# A minibinder against a mycobacterial DUF3558 protein

The binder covered a surface made mostly of β-strands, where aromatic side chains lay among glutamines and aspartates, and it paired with a strand near the target's N-terminus. The target was a DUF3558 domain-containing protein from Mycobacteriaceae, and the binder had 66 residues. All structures and outcomes were computed rather than measured.

Target: MEDQFADRVYREEHMYRRLGILIVLVLVSAGCSRDASPPAAQSTASAPEASSSVAVGNPASENADIPDPCTLLSDTEVTGLTGRDIVQIDKDGGDTTASTRYCQWQQSGGQLAVFVTRTSPADFAITQAGTPSIPEIGDGAYWRDGHLFALVRRVQLDVYASGGDEQQNQAEAEQVAQALLPKVRGLS

Starting binder: MKELFASINQNVPDDKEYDRIIVHVRENGISGGYYRVELPRKENKGLSDEEIKEIAKKEVEEYLSQ

A model of the two together, with the target as the first chain:
Amino acid sequence: MEDQFADRVYREEHMYRRLGILIVLVLVSAGCSRDASPPAAQSTASAPEASSSVAVGNPASENADIPDPCTLLSDTEVTGLTGRDIVQIDKDGGDTTASTRYCQWQQSGGQLAVFVTRTSPADFAITQAGTPSIPEIGDGAYWRDGHLFALVRRVQLDVYASGGDEQQNQAEAEQVAQALLPKVRGLS
Amino acid sequence: MKELFASINQNVPDDKEYDRIIVHVRENGISGGYYRVELPRKENKGLSDEEIKEIAKKEVEEYLSQ
């Protein structure tokens, strides 16, 4: 019977689908005013300090601009922003060529996960398409499927929070993203 | 391109017969979901964390291919 391997893997997205339907109805009624994505921050800051040919021979140094997300928030910041105690902190992606870095804080009654990804404003806009903008976070943000995505120049923050209902999770993810903005903007 | 990121839960009580692994799936820089994988603890004896994570990722890939 096929159910044996299905007993090993459990999808965790069913709660967000139900709440996602609710959010889509609310966002559709407010979505008419998502015209305010300001592109202002892309013009100046990304160019000057990257290029050094000294690091060419080491693939790990090509990813040095993306910090380990586990180092971006202290334990106190995580517990203060989420209201949940940390049980364990994990990271994955031992491949140094990965364009995304990841941290998970496993918590009493929930979790926080942060992904930091190299991107572009154009690629970010493509992935956002059809989702209303939250223009006050970074260079722009959106909430989809339990994740808060925020653009900061050429870096995407992706914040996943669980442990509450959809509105609580979104509010927590937004607060975490706001706390991350100065830490990521200063590094890129 | 799919990327999988796995974390082993260390707070599963010792009397449970499984290890729990959380696997986040990402596709083209955005979420493709996340999954809880329960692997028999006896089958994981002697395996490294990386080996256990790879087993869990393969289980998720197989699940998604259906």

Each design carried swaps in the parent, the best binder so far, and replaced it only if predicted binding was stronger.

## L4R + A6R + N9E

Binder Leu4 grazed target Asp92, which the Ala6 backbone hydrogen-bonded, while Asn9 brushed target Gln88 and Gln106. Predicted binding was much weaker. No reliable pose emerged, perhaps because the long, charged side chains disturbed the binder's first strand.

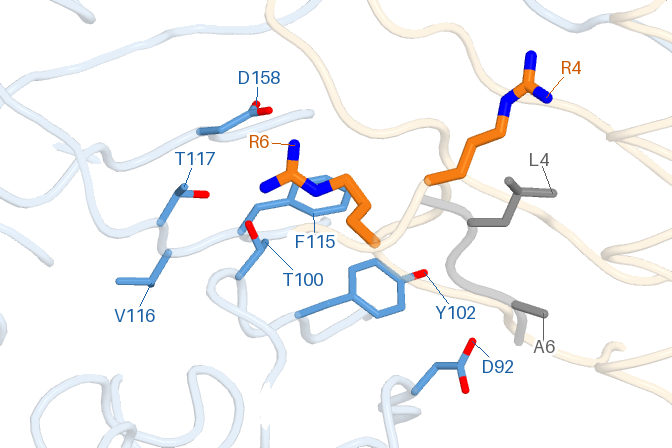
A6R and L4R overlaid on the parent's pose, with old side chains gray, new ones orange and target residues, including Asp92, Tyr102 and Phe115, blue. Throughout, dashed lines are the polar contacts of just the one model drawn; the text counts only contacts that most of the models share.

## G29T + R36H

The backbone of binder Gly29 bonded to target Gln156, and Arg36 paired with target Tyr10 and formed a salt bridge to Glu12. The swaps greatly weakened predicted binding and left the placement uncertain. Histidine probably forfeited the bridge, and threonine may have strained a loop suited to glycine.

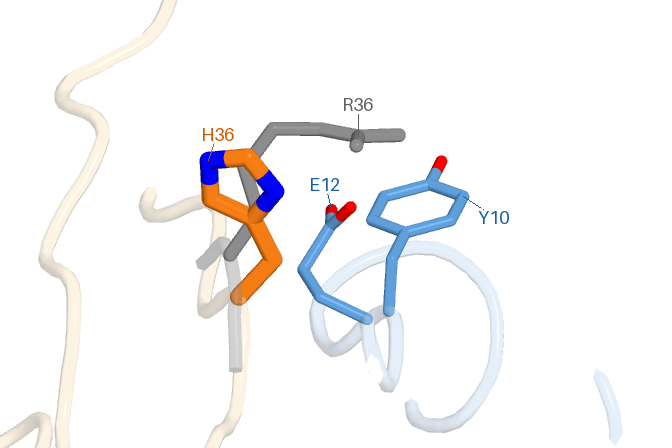
R36H overlaid on the parent's pose beside target Tyr10 and Glu12.

## S7F + S31Y + Y34I

Binder Ser7 hydrogen-bonded to target Tyr102 and Gln104, Ser31 to target His147, and the Tyr34 backbone to target Glu12. Predicted binding weakened, and the new contacts were unresolved. One possible cost was phenylalanine's inability to replace the Ser7 hydroxyl bonds.

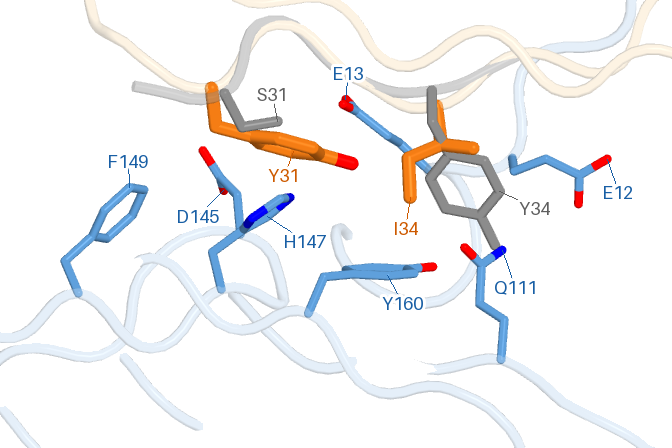
Y34I and S31Y on the parent's pose, near target Glu12, His147 and Tyr160.

## S7P + Y34F

Besides its hydrogen bonds, binder Ser7 lay against target Asp90, while Tyr34 rested on target Glu12. This design was predicted to bind more weakly and had no dependable pose. Proline, lacking an amide hydrogen, may have distorted the first strand.

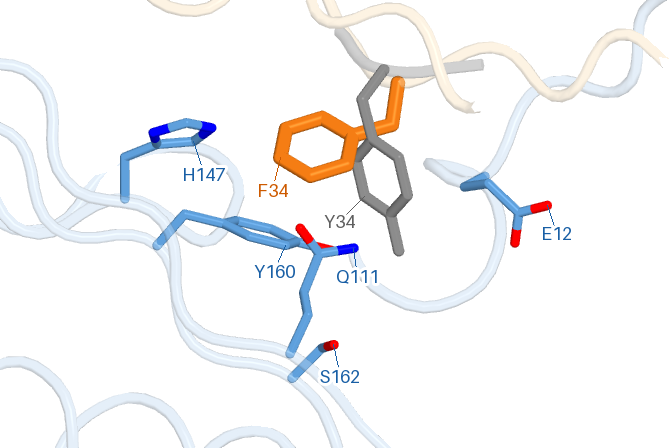
Y34F on the parent's pose, near target Glu12 and Tyr160.

## E3K + E38K

Binder Glu3 skimmed target Ser99 and Thr100, and Glu38 paired with the target's Arg8 backbone and touched Tyr10. Predicted binding was essentially unchanged, so the parent stayed. In a shifted pose, Lys3 had no steady partner, Lys38 kept the pairing, and the binder's Ile8 backbone gained a bond to target Gln106. Backbone pairing can survive a charge reversal, which may explain the tolerance.

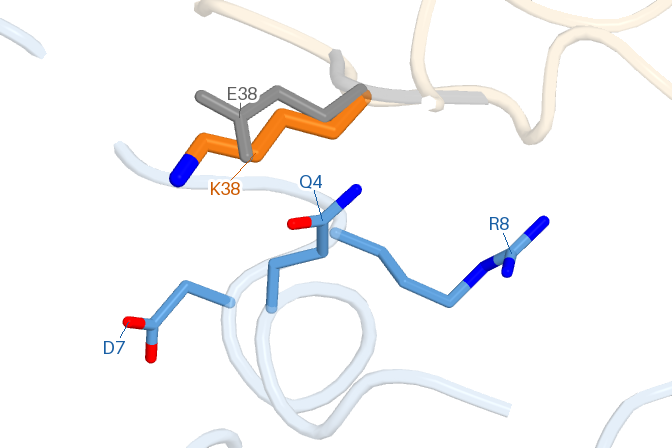
E38K near target Asp7 and Arg8, with the parent overlaid on the new pose.

## F5A + A6Q + Y35W

Binder Phe5 nestled against target Thr100, Tyr102 and Phe115, the Ala6 backbone bonded to target Asp92, and Tyr35 covered target Val9 and Arg11. Much weaker predicted binding followed, without a trustworthy pose. Removing the phenyl ring plausibly left a gap, though the other swaps may have contributed.

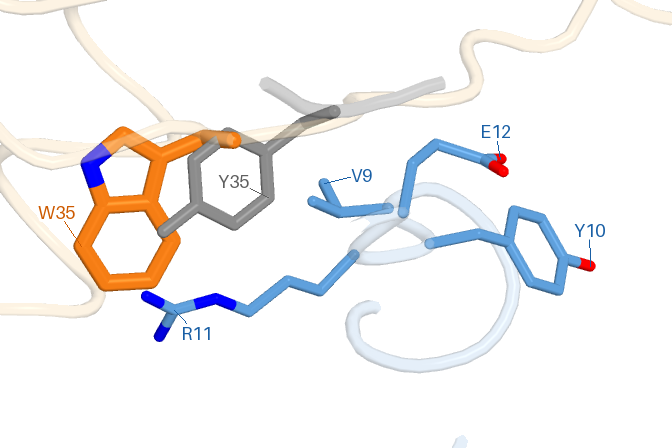
Y35W on the parent's pose, beside target Val9 and Arg11.

## R36W + K53H

Binder Arg36 bridged to target Glu12, and Lys53 reached from the helix to the target's Lys91 backbone. Predicted binding was weaker. The pose was uncertain, but losing positive charge near acidic target residues was a plausible cause.

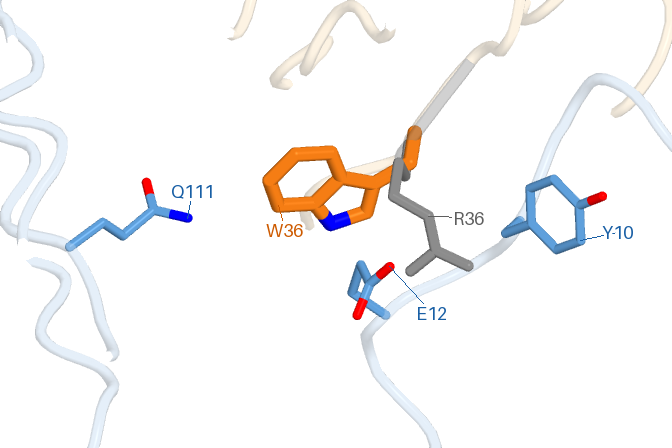
R36W on the parent's pose, near target Tyr10 and Glu12.

## Y35F + E59V + V60R

Binder Tyr35 and, marginally, Val60 touched target Val9, while Glu59 formed a salt bridge with target Arg8. Predicted binding became far weaker, with no settled pose. Valine could not keep the bridge, and arginine may have disrupted the helix's packing.

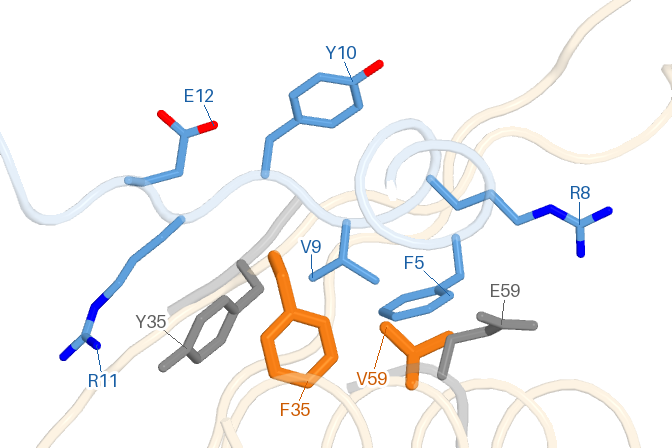
Y35F and E59V on the parent's pose, near target Arg8, Val9 and Arg11.

## I22R + K53R + V60A

Binder Ile22 and Val60 only grazed target Gln104 and Val9, respectively, and Lys53 bonded to the target's Lys91 backbone. The design had much weaker predicted binding and could not be placed reliably. The old contacts explained little; the hydrophobic residues may have supported the binder's fold.

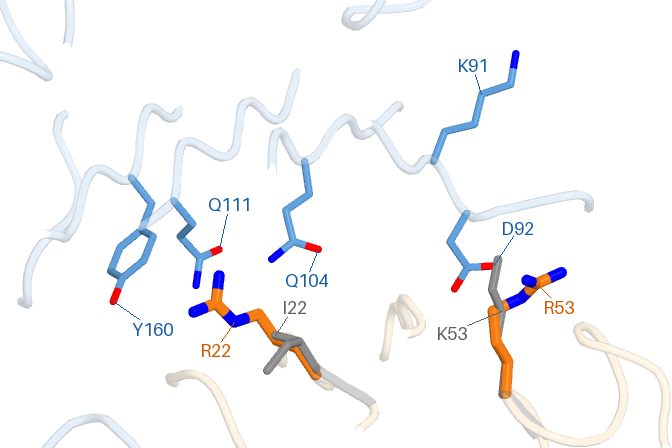
I22R and K53R on the parent's pose, near target Lys91, Asp92 and Gln104.

## G32I + Y34M + E43K

Binder Gly32 brushed target Arg11, Tyr34 paired with target Glu12, and Glu43 bridged to target Arg8. Predicted binding was stronger, and this design became the parent.

The Ile32 backbone bonded to target Arg11, while Met34 kept the pairing and reached target Tyr160. Lys43 had no steady partner. Elsewhere, binder His24 and Pro40 lost their packing against target Tyr160 and Arg8, respectively, and Ser31 lost its bond to target His147. A better-seated third strand may have outweighed these losses, although no swap was tested alone.

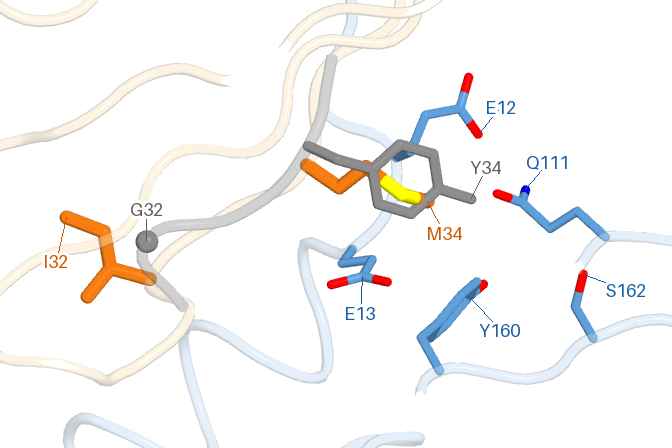
Y34M and G32I near target Glu12, Glu13 and Tyr160.

## E3D + N11S + S31L

Binder Glu3 skimmed target Ser99 and Thr100, Asn11 grazed target Gln106, and Ser31 leaned on target His147. Predicted binding was weaker than the new parent's. No clear pose emerged; branched leucine may have fitted poorly beside the histidine.

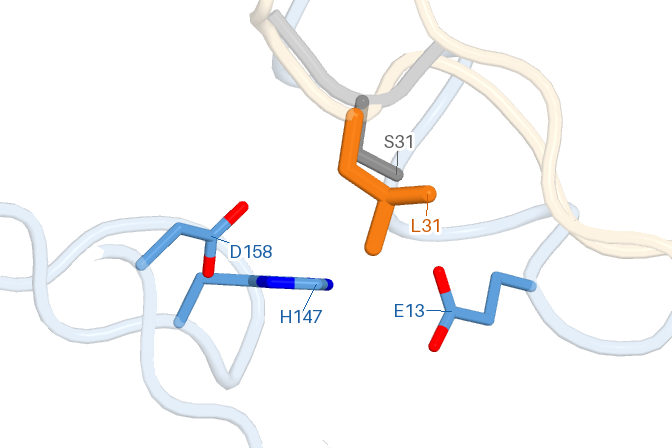
S31L on the parent's pose, near target Glu13 and His147.

## E3Y + E38Q

Binder Glu3 remained peripheral, whereas Glu38 touched target Tyr10 and now formed a salt bridge with Arg8. The swaps made predicted binding much weaker and the pose unreliable. The charge at position 38, dispensable earlier, may have mattered once binder Glu43 was gone, though the new tyrosine could also have been responsible.

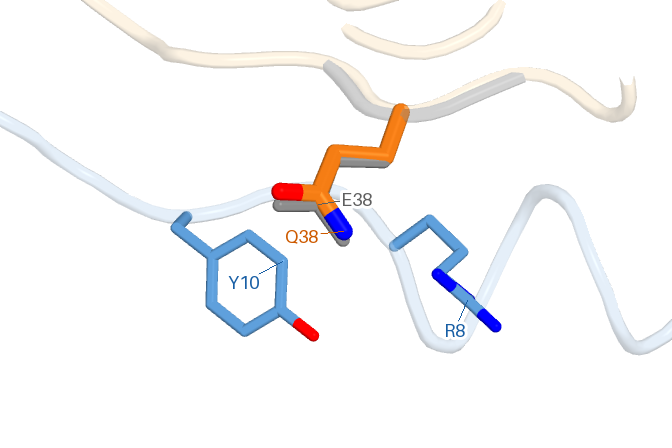
E38Q on the parent's pose, beside target Arg8 and Tyr10.

## I32K + Y63K

The binder's Ile32 backbone bonded to target Arg11, and Tyr63 covered target Val9. Far weaker binding was predicted, with contacts unresolved. Lysines probably suited this arginine-bearing target strand less well than hydrophobic side chains did.

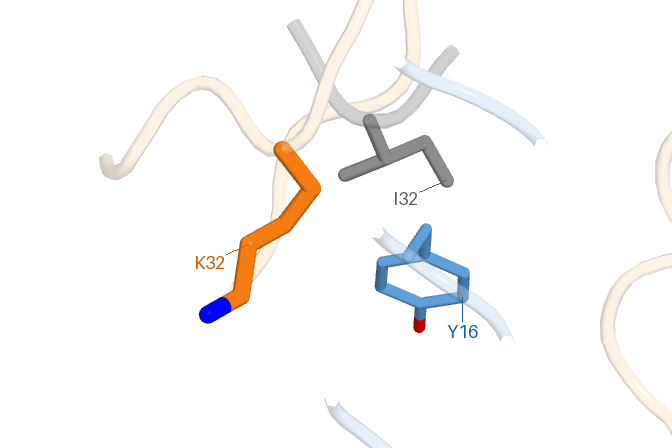
I32K beside target Tyr16.

## E3L + I32W + V60W

Binder Glu3 lightly touched target Ser99 and Thr100, Ile32 bonded to target Arg11, and Val60 brushed target Val9. Predicted binding weakened sharply. The model gave no firm pose, but the tryptophans may have crowded the interface or the fold.

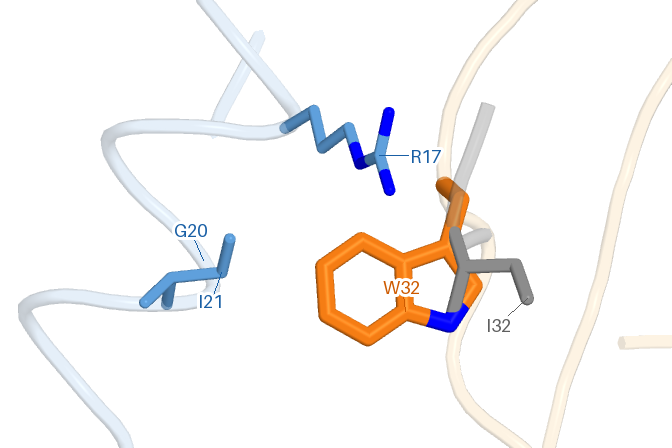
I32W on the parent's pose, near target Arg17, Gly20 and Ile21.

## F5L + R26Q + E59Q

Binder Phe5 and Arg26 both lay against target Phe115, Arg26 also bridged to target Asp158, and Glu59 now only grazed target Val9. The result was much weaker predicted binding and an undefined placement. Losing the ring, the salt bridge or both was the likely cause.

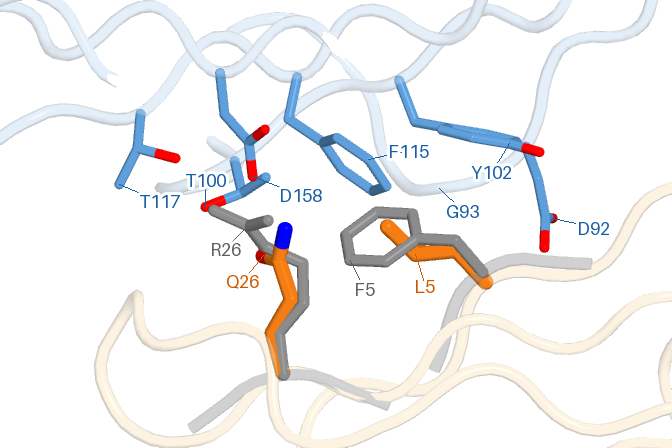
R26Q and F5L on the parent's pose, near target Tyr102, Phe115 and Asp158.

## H24W + S31P + L47K

Binder His24 rested on target Tyr102 and Phe115, Ser31 touched target His147, and Leu47 had no steady target partner. Predicted binding was much stronger, and all three swaps were carried forward.

Trp24 hydrogen-bonded to target Tyr102 and spread across Tyr102, Ala113, Phe115, His147 and Tyr160. Pro31 sat against target Tyr16, His147 and Phe149, while Lys47 stayed unengaged. The broad indole and compact proline ring probably filled this aromatic surface better, although their contributions were not separated.

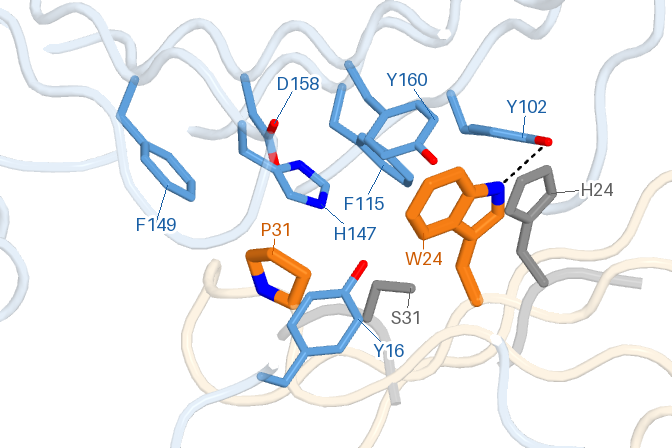
H24W and S31P among target Tyr16, Tyr102, Phe115, His147, Phe149 and Tyr160.

## Q10N + V12L

In a binder loop, Gln10 hydrogen-bonded to target Gln88 and, through its backbone, Gln106; Val12 made no lasting target contact. Predicted binding strengthened, making this design the parent.

Asn10 engaged target Gln88 with both backbone and side chain, while Leu12 had no steady partner. Binder Phe5 gained packing against target Asp92 and Gly93, as did Ser7 against target Tyr102. The altered loop may have let the first strand settle closer.

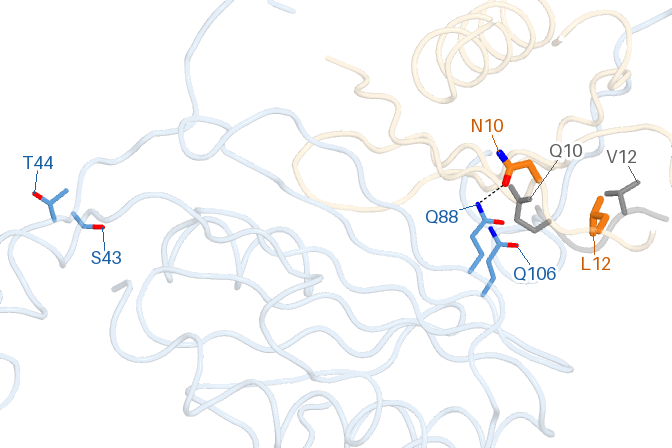
Q10N and V12L near target Ser43, Thr44, Gln88 and Gln106.

## N10S + I30Q

Binder Asn10 bonded to target Gln88, and Ile30 lay against target Thr127 and Phe149. Predicted binding was weaker, so the parent stayed.

Ser10 bonded to target Gln88 and Gln106, and Gln30 kept its packing while bonding to target Tyr142 and Arg144. Other hydrogen bonds appeared too, but binder Asn9 lost its bond to target Gln106, and Phe5 and Ser7 lost their packing against target Asp92 and Tyr102, respectively. The new bonds may not have repaid the looser fit and the cost of stripping water from polar groups.

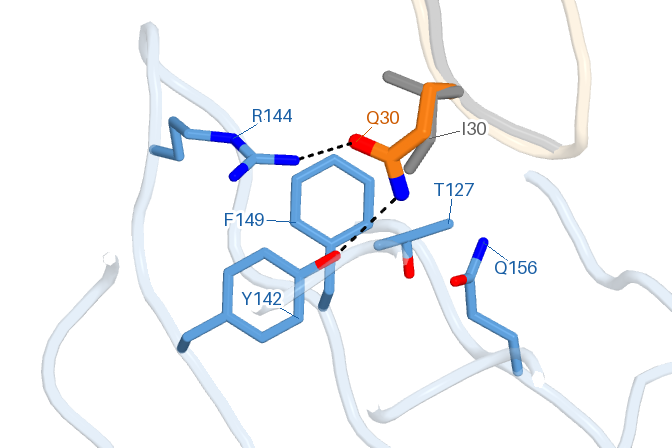
I30Q among target Thr127, Tyr142, Arg144 and Phe149.

## The final design and what the target wants

The best design carried Q10N + V12L + H24W + S31P + G32I + Y34M + E43K + L47K, and its predicted binding was much stronger than the starting binder's.

Final binder: MKELFASINNNLPDDKEYDRIIVWVRENGIPIGMYRVELPRKKNKGKSDEEIKEIAKKEVEEYLSQ

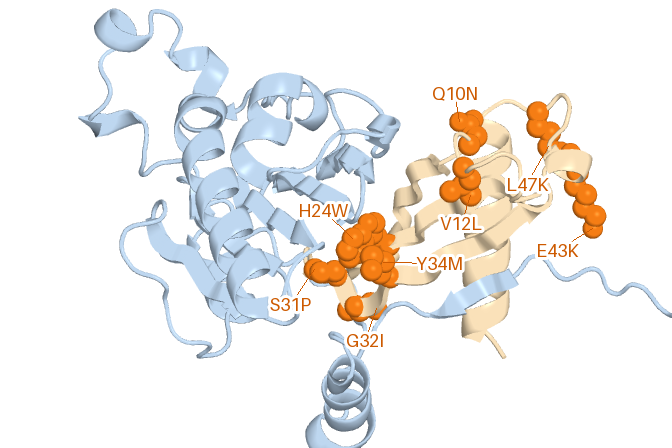
The final complex, with the target pale blue, the binder pale orange and side chains differing from the start as orange spheres.

The predictions favored covering the target's aromatic surface with large rings at binder positions 5 and 24, a compact proline at 31, and hydrophobic side chains at 30 and 34. Alongside, they favored small polar residues, with binder Ser7 facing target Tyr102 and Gln104, and Asn10 facing target Gln88. Binder Arg26, Arg36, Lys53 and Lys57 complemented target Asp158, Glu12, Asp90 and Asp92, respectively. Binder positions 34, 36 and 38 supplied backbone pairing, while Tyr35 and Tyr63 covered target Val9.

Because swaps came in groups, these preferences remain inferences. The predictions disfavored designs that removed the binder's Phe5 ring, Ser7 hydroxyl or interface arginines, replaced its Ile22 or Val60, or put lysine or tryptophan at position 32. Extra hydrogen bonds brought no predicted gain when packing was lost along with them.